Fitting an antibody to a strand-rich face of biotin carboxylase

This site on biotin carboxylase mixes exposed hydrophobic side chains with acidic groups and open backbone edges. A binder has to cover the greasy patches while compensating the polar groups for any water it displaces. Every structure and every change in binding described here came from computation, not experiment.

The target, possibly a single domain of the protein: MAEDVRAEMVSTVFQVVVSAGDEVKQGDTLVILESMKMEIPVIAEEPGRVTSIDVKVGDVIQQGDLIAVIS

The starting antibody Fv: VH: QVQLVQSGAEVKKPGASVKVSCKASGYISENSLLHWVRQAPGQRLEWMGWISIGNGVTRYSQKFQDRVTITRDTSTTTAYMELSSLRSEDTAVYYCALSVRLGKRLWIGIWGQGTMVTVSS VL: DIVMTQSPDSLAVSLGERATINCKSSQSLLQPKTGKNELAWYQQKPGQPPNLLIYWASTRASGVPDRFSGSGSGTDFTLTISSLQAEDVAVYYCHQLFFSSYTFGGGTKVEIK

This is the structural model for those sequences.
Amino acid sequence: MAEDVRAEMVSTVFQVVVSAGDEVKQGDTLVILESMKMEIPVIAEEPGRVTSIDVKVGDVIQQGDLIAVIS
Amino acid sequence: QVQLVQSGAEVKKPGASVKVSCKASGYISENSLLHWVRQAPGQRLEWMGWISIGNGVTRYSQKFQDRVTITRDTSTTTAYMELSSLRSEDTAVYYCALSVRLGKRLWIGIWGQGTMVTVSS
Amino acid sequence: DIVMTQSPDSLAVSLGERATINCKSSQSLLQPKTGKNELAWYQQKPGQPPNLLIYWASTRASGVPDRFSGSGSGTDFTLTISSLQAEDVAVYYCHQLFFSSYTFGGGTKVEIK
């Protein structure tokens, strides 16, 4: 099943850890966001393969914005 | 397998600027961050900032943000750190360091050999 | 503004004996989303750049001998060298990655007694 990974709050993309094509397991970090000077990892909820990363370092993103797709 | 080779030692006077280069050999992921970290003699490591290899976005330590500029030239696979308005307390070894992905996280992992910058009158 | 405090500043240990290095952060480094501590240990031998030793507080980097182990959680962390070797003479630094303004500890110099 595909997993759409979406932002939970306004934040800035601080790091992108994975690339399209990478295999991930539950709990693996996909990107790191920054909010209020803290690094906040965005994790995979299910194992799968990253089919897209839809953000870049420096992007300001809003709640609901697509970050990554895992299938 | 990536190696980072930095430019040679520099002697500068107070008030001058210094620009240190860091040339990479081997494959570097566009997700990689290149950090600059300095170490004054007998002192702790001090993070100065990073540049994203993929898009050139930078982040600076608050301490250095008014005086440091980090840039990169993708055609030569070289990053630069320029520190302006030098003071004697800026005498240090300056390292570039590339992030590595371990345990699904980026860590500061591959270090250049360091560049000694001496600021003296 | 995370302060990383190491103790002791220096440590003299006989060959084959245990060295213990402590690192305390001014705020917790435990990431609730992952349950992992955002702490690394670096070894810096004389005249060399730092080298990554431990990540995730307790996971050895590739090629790091089994005598090195990291432990602790939250604010208190320990690096242990179970049987000190001559090549372990170095300064050891802890380093936090929980906050975006990265900081290192003050270092612990390990010497042969």

Numbering is sequential along each chain. Antibody residues are marked VH or VL, and all others belong to the target. Each step was compared with the baseline, the best design up to that point.

The first mutation was VL L97Q, in CDR-L3, where the leucine only grazed target E39. It was predicted to be advantageous and entered the baseline. Glutamine stayed just as peripheral, but VH R105 gained a hydrogen bond to target Q15, so the benefit may have been indirect.

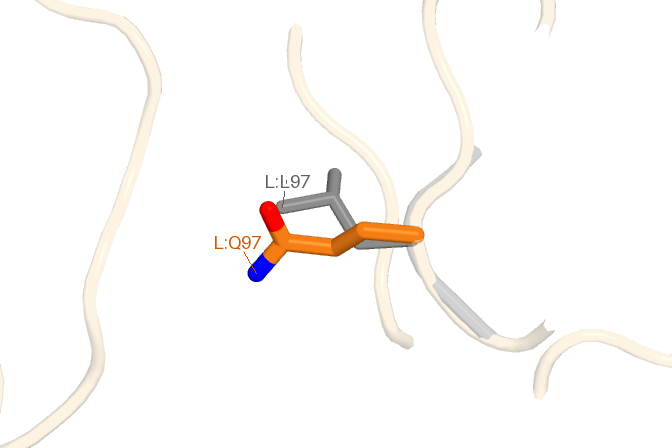
VL L97Q, with no target residue near enough to draw; close-ups show old side chains in gray, new ones in orange and target residues in blue. Only one of the repeated predictions is pictured each time, with dashes for its possible hydrogen bonds; the description keeps to bonds found in a majority of the models.

Next, VH W50V and VH R59M were paired in CDR-H2. The tryptophan had rested on target F14 and V57, while the arginine lay against F14 and formed a salt bridge with E34. The pair ranked far lower, and no reliable complex emerged. Shrinking both probably uncovered the hydrophobic patch, though their shares could not be separated.

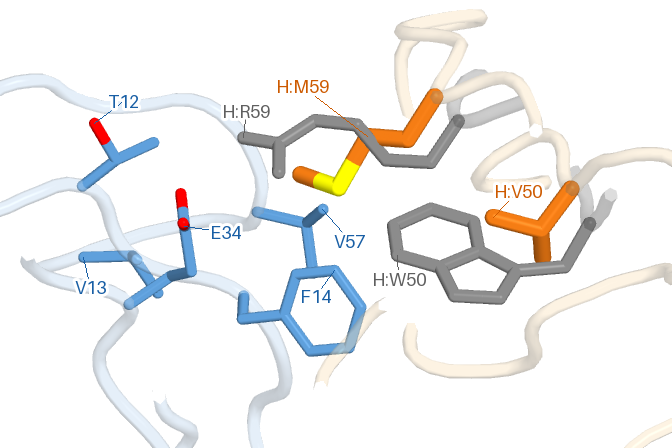
VH W50V and R59M with target F14, E34 and V57.

The third step combined VH S52G with VL S100W. The VH serine touched target V57; the VL serine fitted against F14 and E34, hydrogen bonding to E34 and the K37 backbone. The prediction was severely harmful, leaving the binding geometry uncertain. Tryptophan may have been too bulky for that niche, but the glycine could also have contributed.

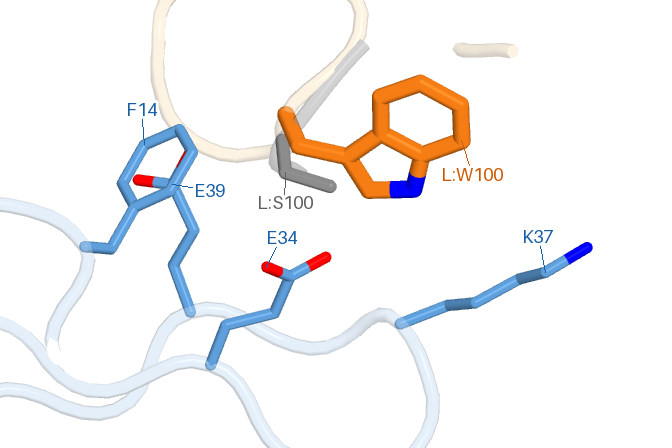
VL S100W with target F14, E34, K37 and E39.

VH R59F and VH K104M then replaced two positive charges. The arginine contacted target F14 and E34, and the CDR-H3 lysine made a salt bridge with D28 and a hydrogen bond to the E23 backbone. The modelled interaction got stronger, and both mutations were kept. Phenylalanine still covered F14 and methionine lay against D28, although the old polar links vanished, as did the VL S100 hydrogen bond to E34. Exposed salt bridges may have barely repaid the cost of shedding water.

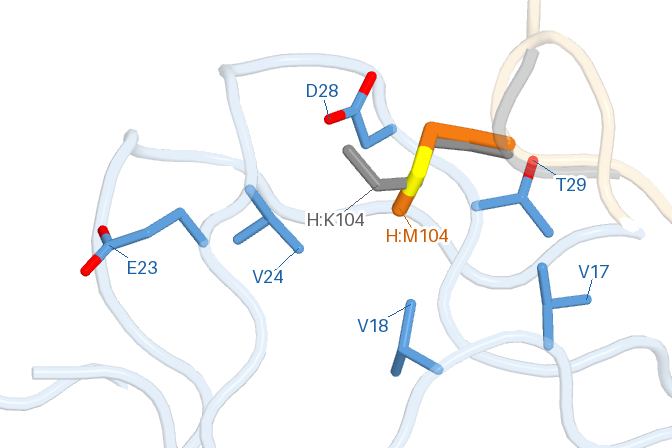
VH K104M with target V17, E23, V24 and D28.

VH V57T altered a CDR-H2 valine that leaned on the target's own V57. It was predicted to be harmless but brought no gain, so valine stayed. The similarly shaped threonine kept the contact and added a hydrogen bond to that residue's backbone, perhaps merely replacing one to water.

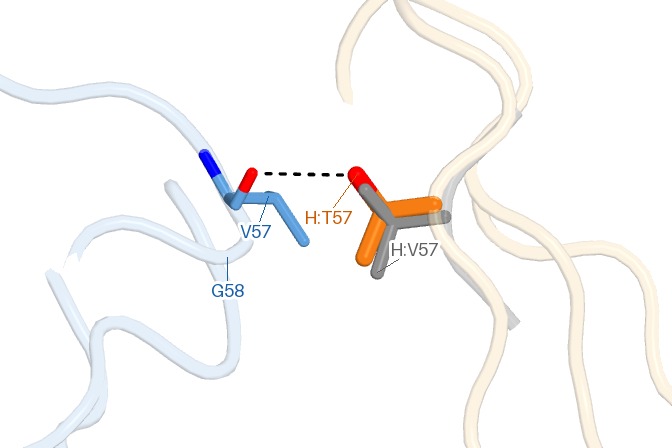
VH V57T with target V57 and G58.

In CDR-H3, VH R101F came with VH L106I. The arginine lay along target V17, hydrogen bonded to its backbone and paired with D22; the leucine pressed on Q15. This variant ranked much lower. Both new side chains kept the packing, but the arginine's polar links disappeared, VH R105 and VL Y102 lost their hydrogen bonds to Q15, and VH N31 switched backbone partners from V18 to V16. Either the missing arginine or isoleucine's different branching could have been responsible.

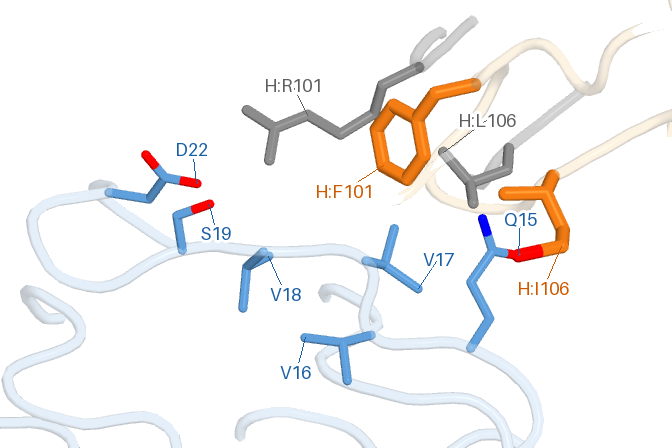
VH R101F and L106I with target Q15, V17 and D22.

VH F59Y added a hydroxyl to the ring lying on target F14. The ranking hardly moved, and phenylalanine was retained. Tyrosine made the same contact, and its hydroxyl apparently found no partner.

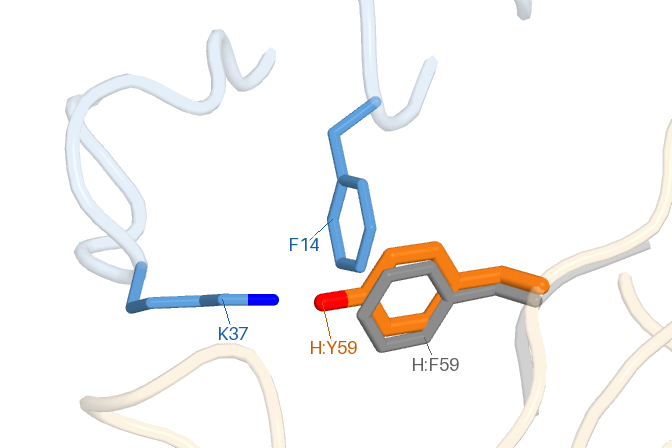
VH F59Y with target F14 and K37.

VH S52G was then tried alone, removing the side chain that touched target V57. The modelled interaction got weaker. Glycine held no lasting contact and may also have loosened CDR-H2. The loss was milder than in the third step, suggesting that VL S100W had added harm there, although the baseline had since changed.

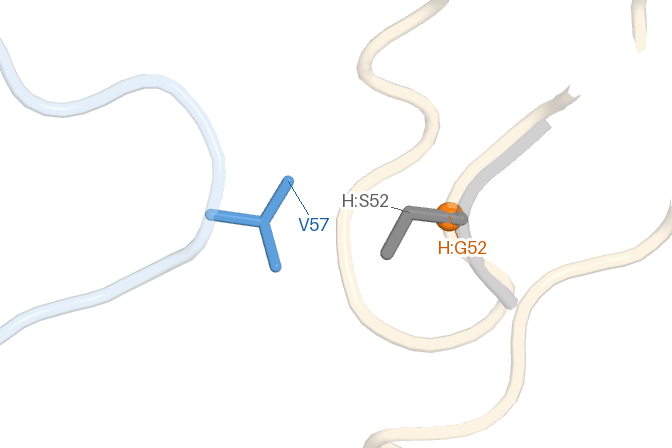
VH S52G with target V57.

VL F98A trimmed a CDR-L3 residue whose ring touched target M38 and whose backbone hydrogen bonded to that of E39. Predicted to be helpful, it joined the baseline. The backbone bond survived the loss of the ring, while VL K33 gained a hydrogen bond to the P41 backbone and VL Y102 reached F14. Less bulk may have let the VL loops settle closer.

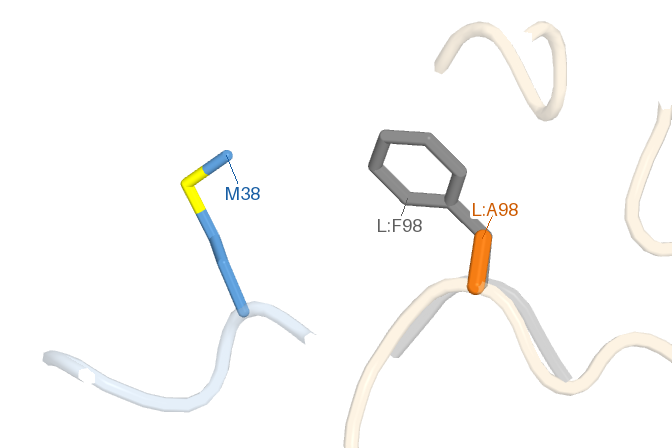
VL F98A with target M38.

VH L106S put a small polar residue in place of the leucine on target Q15. It was predicted to be very damaging. Serine hydrogen bonded to Q15 and VL K33 gained a salt bridge with E8, but the leucine's packing was lost and VL Y102 left F14. Filling this space seemed to matter more than adding polar links.

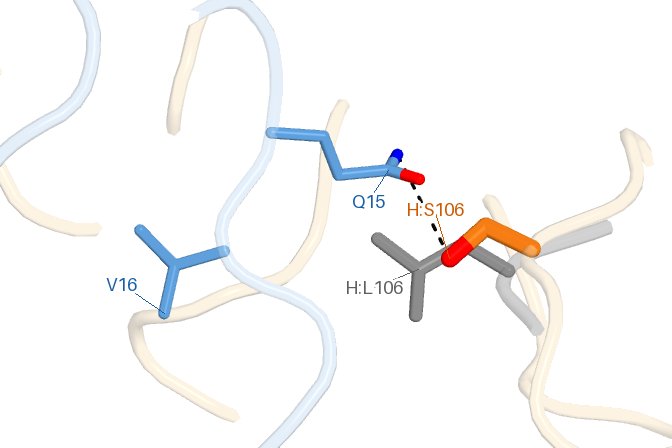
VH L106S with target Q15 and V16.

The following step joined VH N55H to VH L106R. The asparagine had hydrogen bonded to the target V57 backbone, and the leucine covered Q15. The design ranked far below the baseline and yielded no trustworthy arrangement. A long, charged arginine may have fitted the leucine's space poorly, though histidine could also have disrupted the backbone bond.

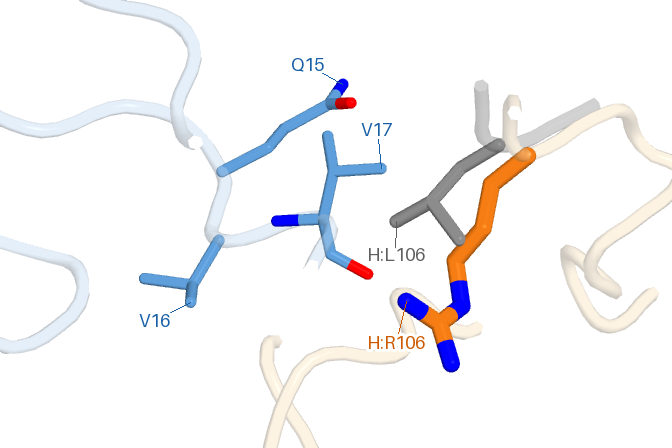
VH L106R overlaid on the earlier design's pose, with target Q15, V16 and V17.

VH F59R returned the original residue in place of the ring on target F14. It was predicted to be tolerated, without improvement, so phenylalanine remained. Arginine covered F14 and restored its salt bridge to E34; VL S100 regained its E34 hydrogen bond, while VL Y102 lost packing on E39. The tie suggested that VH K104M had supplied the fourth step's gain, though it was never tested alone.

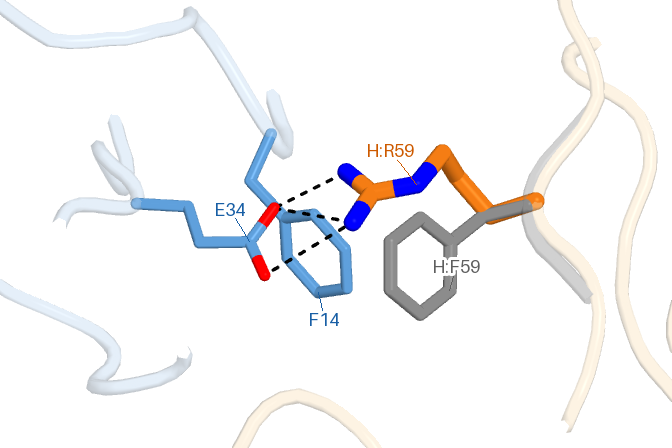
VH F59R with target F14 and E34.

VH L33Y enlarged a CDR-H1 leucine that sat against target Q15. The modelled interaction became much weaker. Tyrosine touched Q15 and V57 and hydrogen bonded to the V16 backbone, but VH S52 lost target V57 and VL K33 lost its bond to P41. The larger ring probably won its contacts by displacing others.

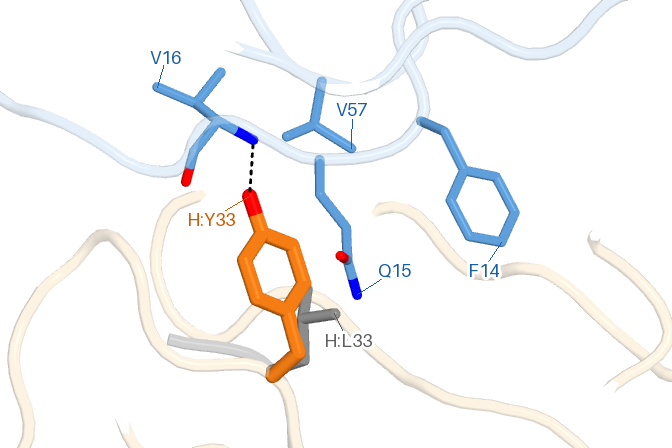
VH L33Y with target F14, Q15, V16 and V57.

VH W50Y offered a smaller aromatic where tryptophan spanned target F14 and V57. It ranked far lower, with no dependable placement on the target. Together with the earlier valine variant, this suggested that the patch needed the full breadth of the indole.

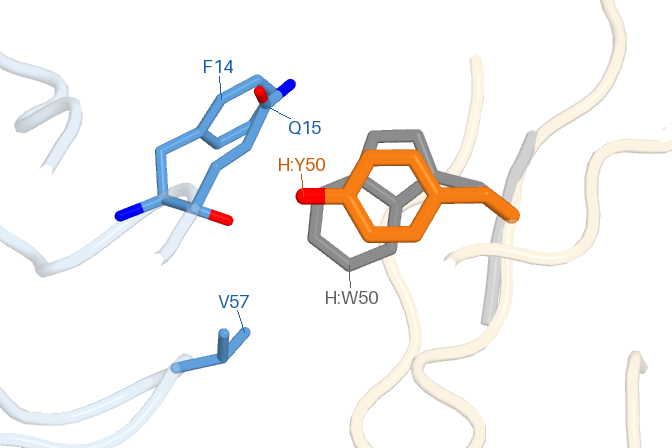
VH W50Y overlaid on the earlier design's pose, with target F14, Q15 and V57.

VH F59Q swapped the ring on target F14 for an amide. The mutation was predicted to be strongly harmful. Glutamine still touched F14, and VL Y102 lost packing on E39, but that had also happened with arginine, so the contacts explained little. Phenylalanine, tyrosine and arginine all offer larger flat groups, which may have covered F14 better.

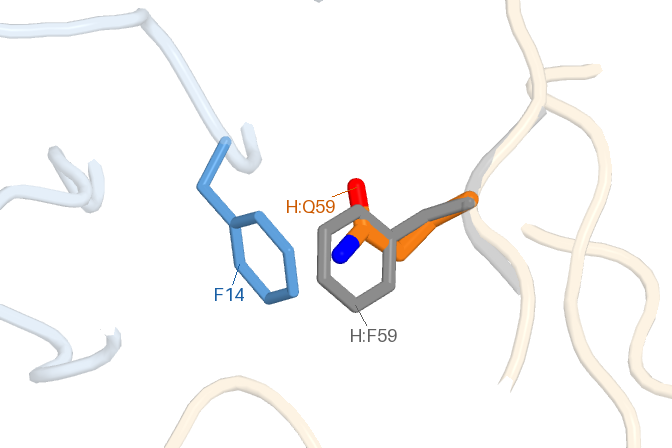
VH F59Q with target F14.

VH R105G removed a CDR-H3 side chain that hydrogen bonded to target Q15, lay on I32 and formed a salt bridge with E39. The ranking fell steeply. Glycine only brushed V17, so the loss of all those interactions, perhaps with added loop flexibility, was the likely cause.

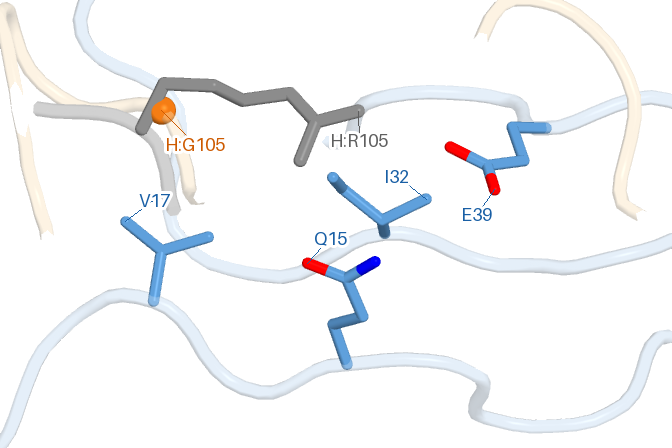
VH R105G with target Q15, V17, I32 and E39.

The best design overall carried VH R59F, VH K104M, VL L97Q and VL F98A. It ranked far higher than the start, and its interface was predicted with confidence.

Its sequence: VH: QVQLVQSGAEVKKPGASVKVSCKASGYISENSLLHWVRQAPGQRLEWMGWISIGNGVTFYSQKFQDRVTITRDTSTTTAYMELSSLRSEDTAVYYCALSVRLGMRLWIGIWGQGTMVTVSS VL: DIVMTQSPDSLAVSLGERATINCKSSQSLLQPKTGKNELAWYQQKPGQPPNLLIYWASTRASGVPDRFSGSGSGTDFTLTISSLQAEDVAVYYCHQQAFSSYTFGGGTKVEIK

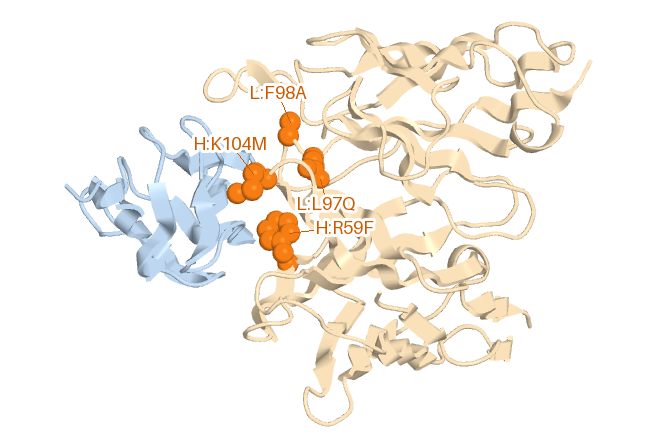
The final complex, with the target in pale blue, the antibody in pale orange and mutated side chains as orange spheres.

The predictions favored close coverage of target F14, Q15 and V57: tryptophan at VH 50, a broad flat side chain (phenylalanine, tyrosine or arginine) at VH 59, serine at VH 52, and leucines at VH 33 and 106. Arginine at VH 105 tied together Q15, I32 and E39. On weaker evidence from paired mutations, they favored keeping VH R101, VH N55 and VL S100, and placing methionine at VH 104. In CDR-L3 they preferred glutamine at VL 97 and alanine at VL 98, with the backbone bond to E39 intact. They argued against crowding Q15, shrinking the residues that cover this patch, or giving up a snug fit for an extra hydrogen bond.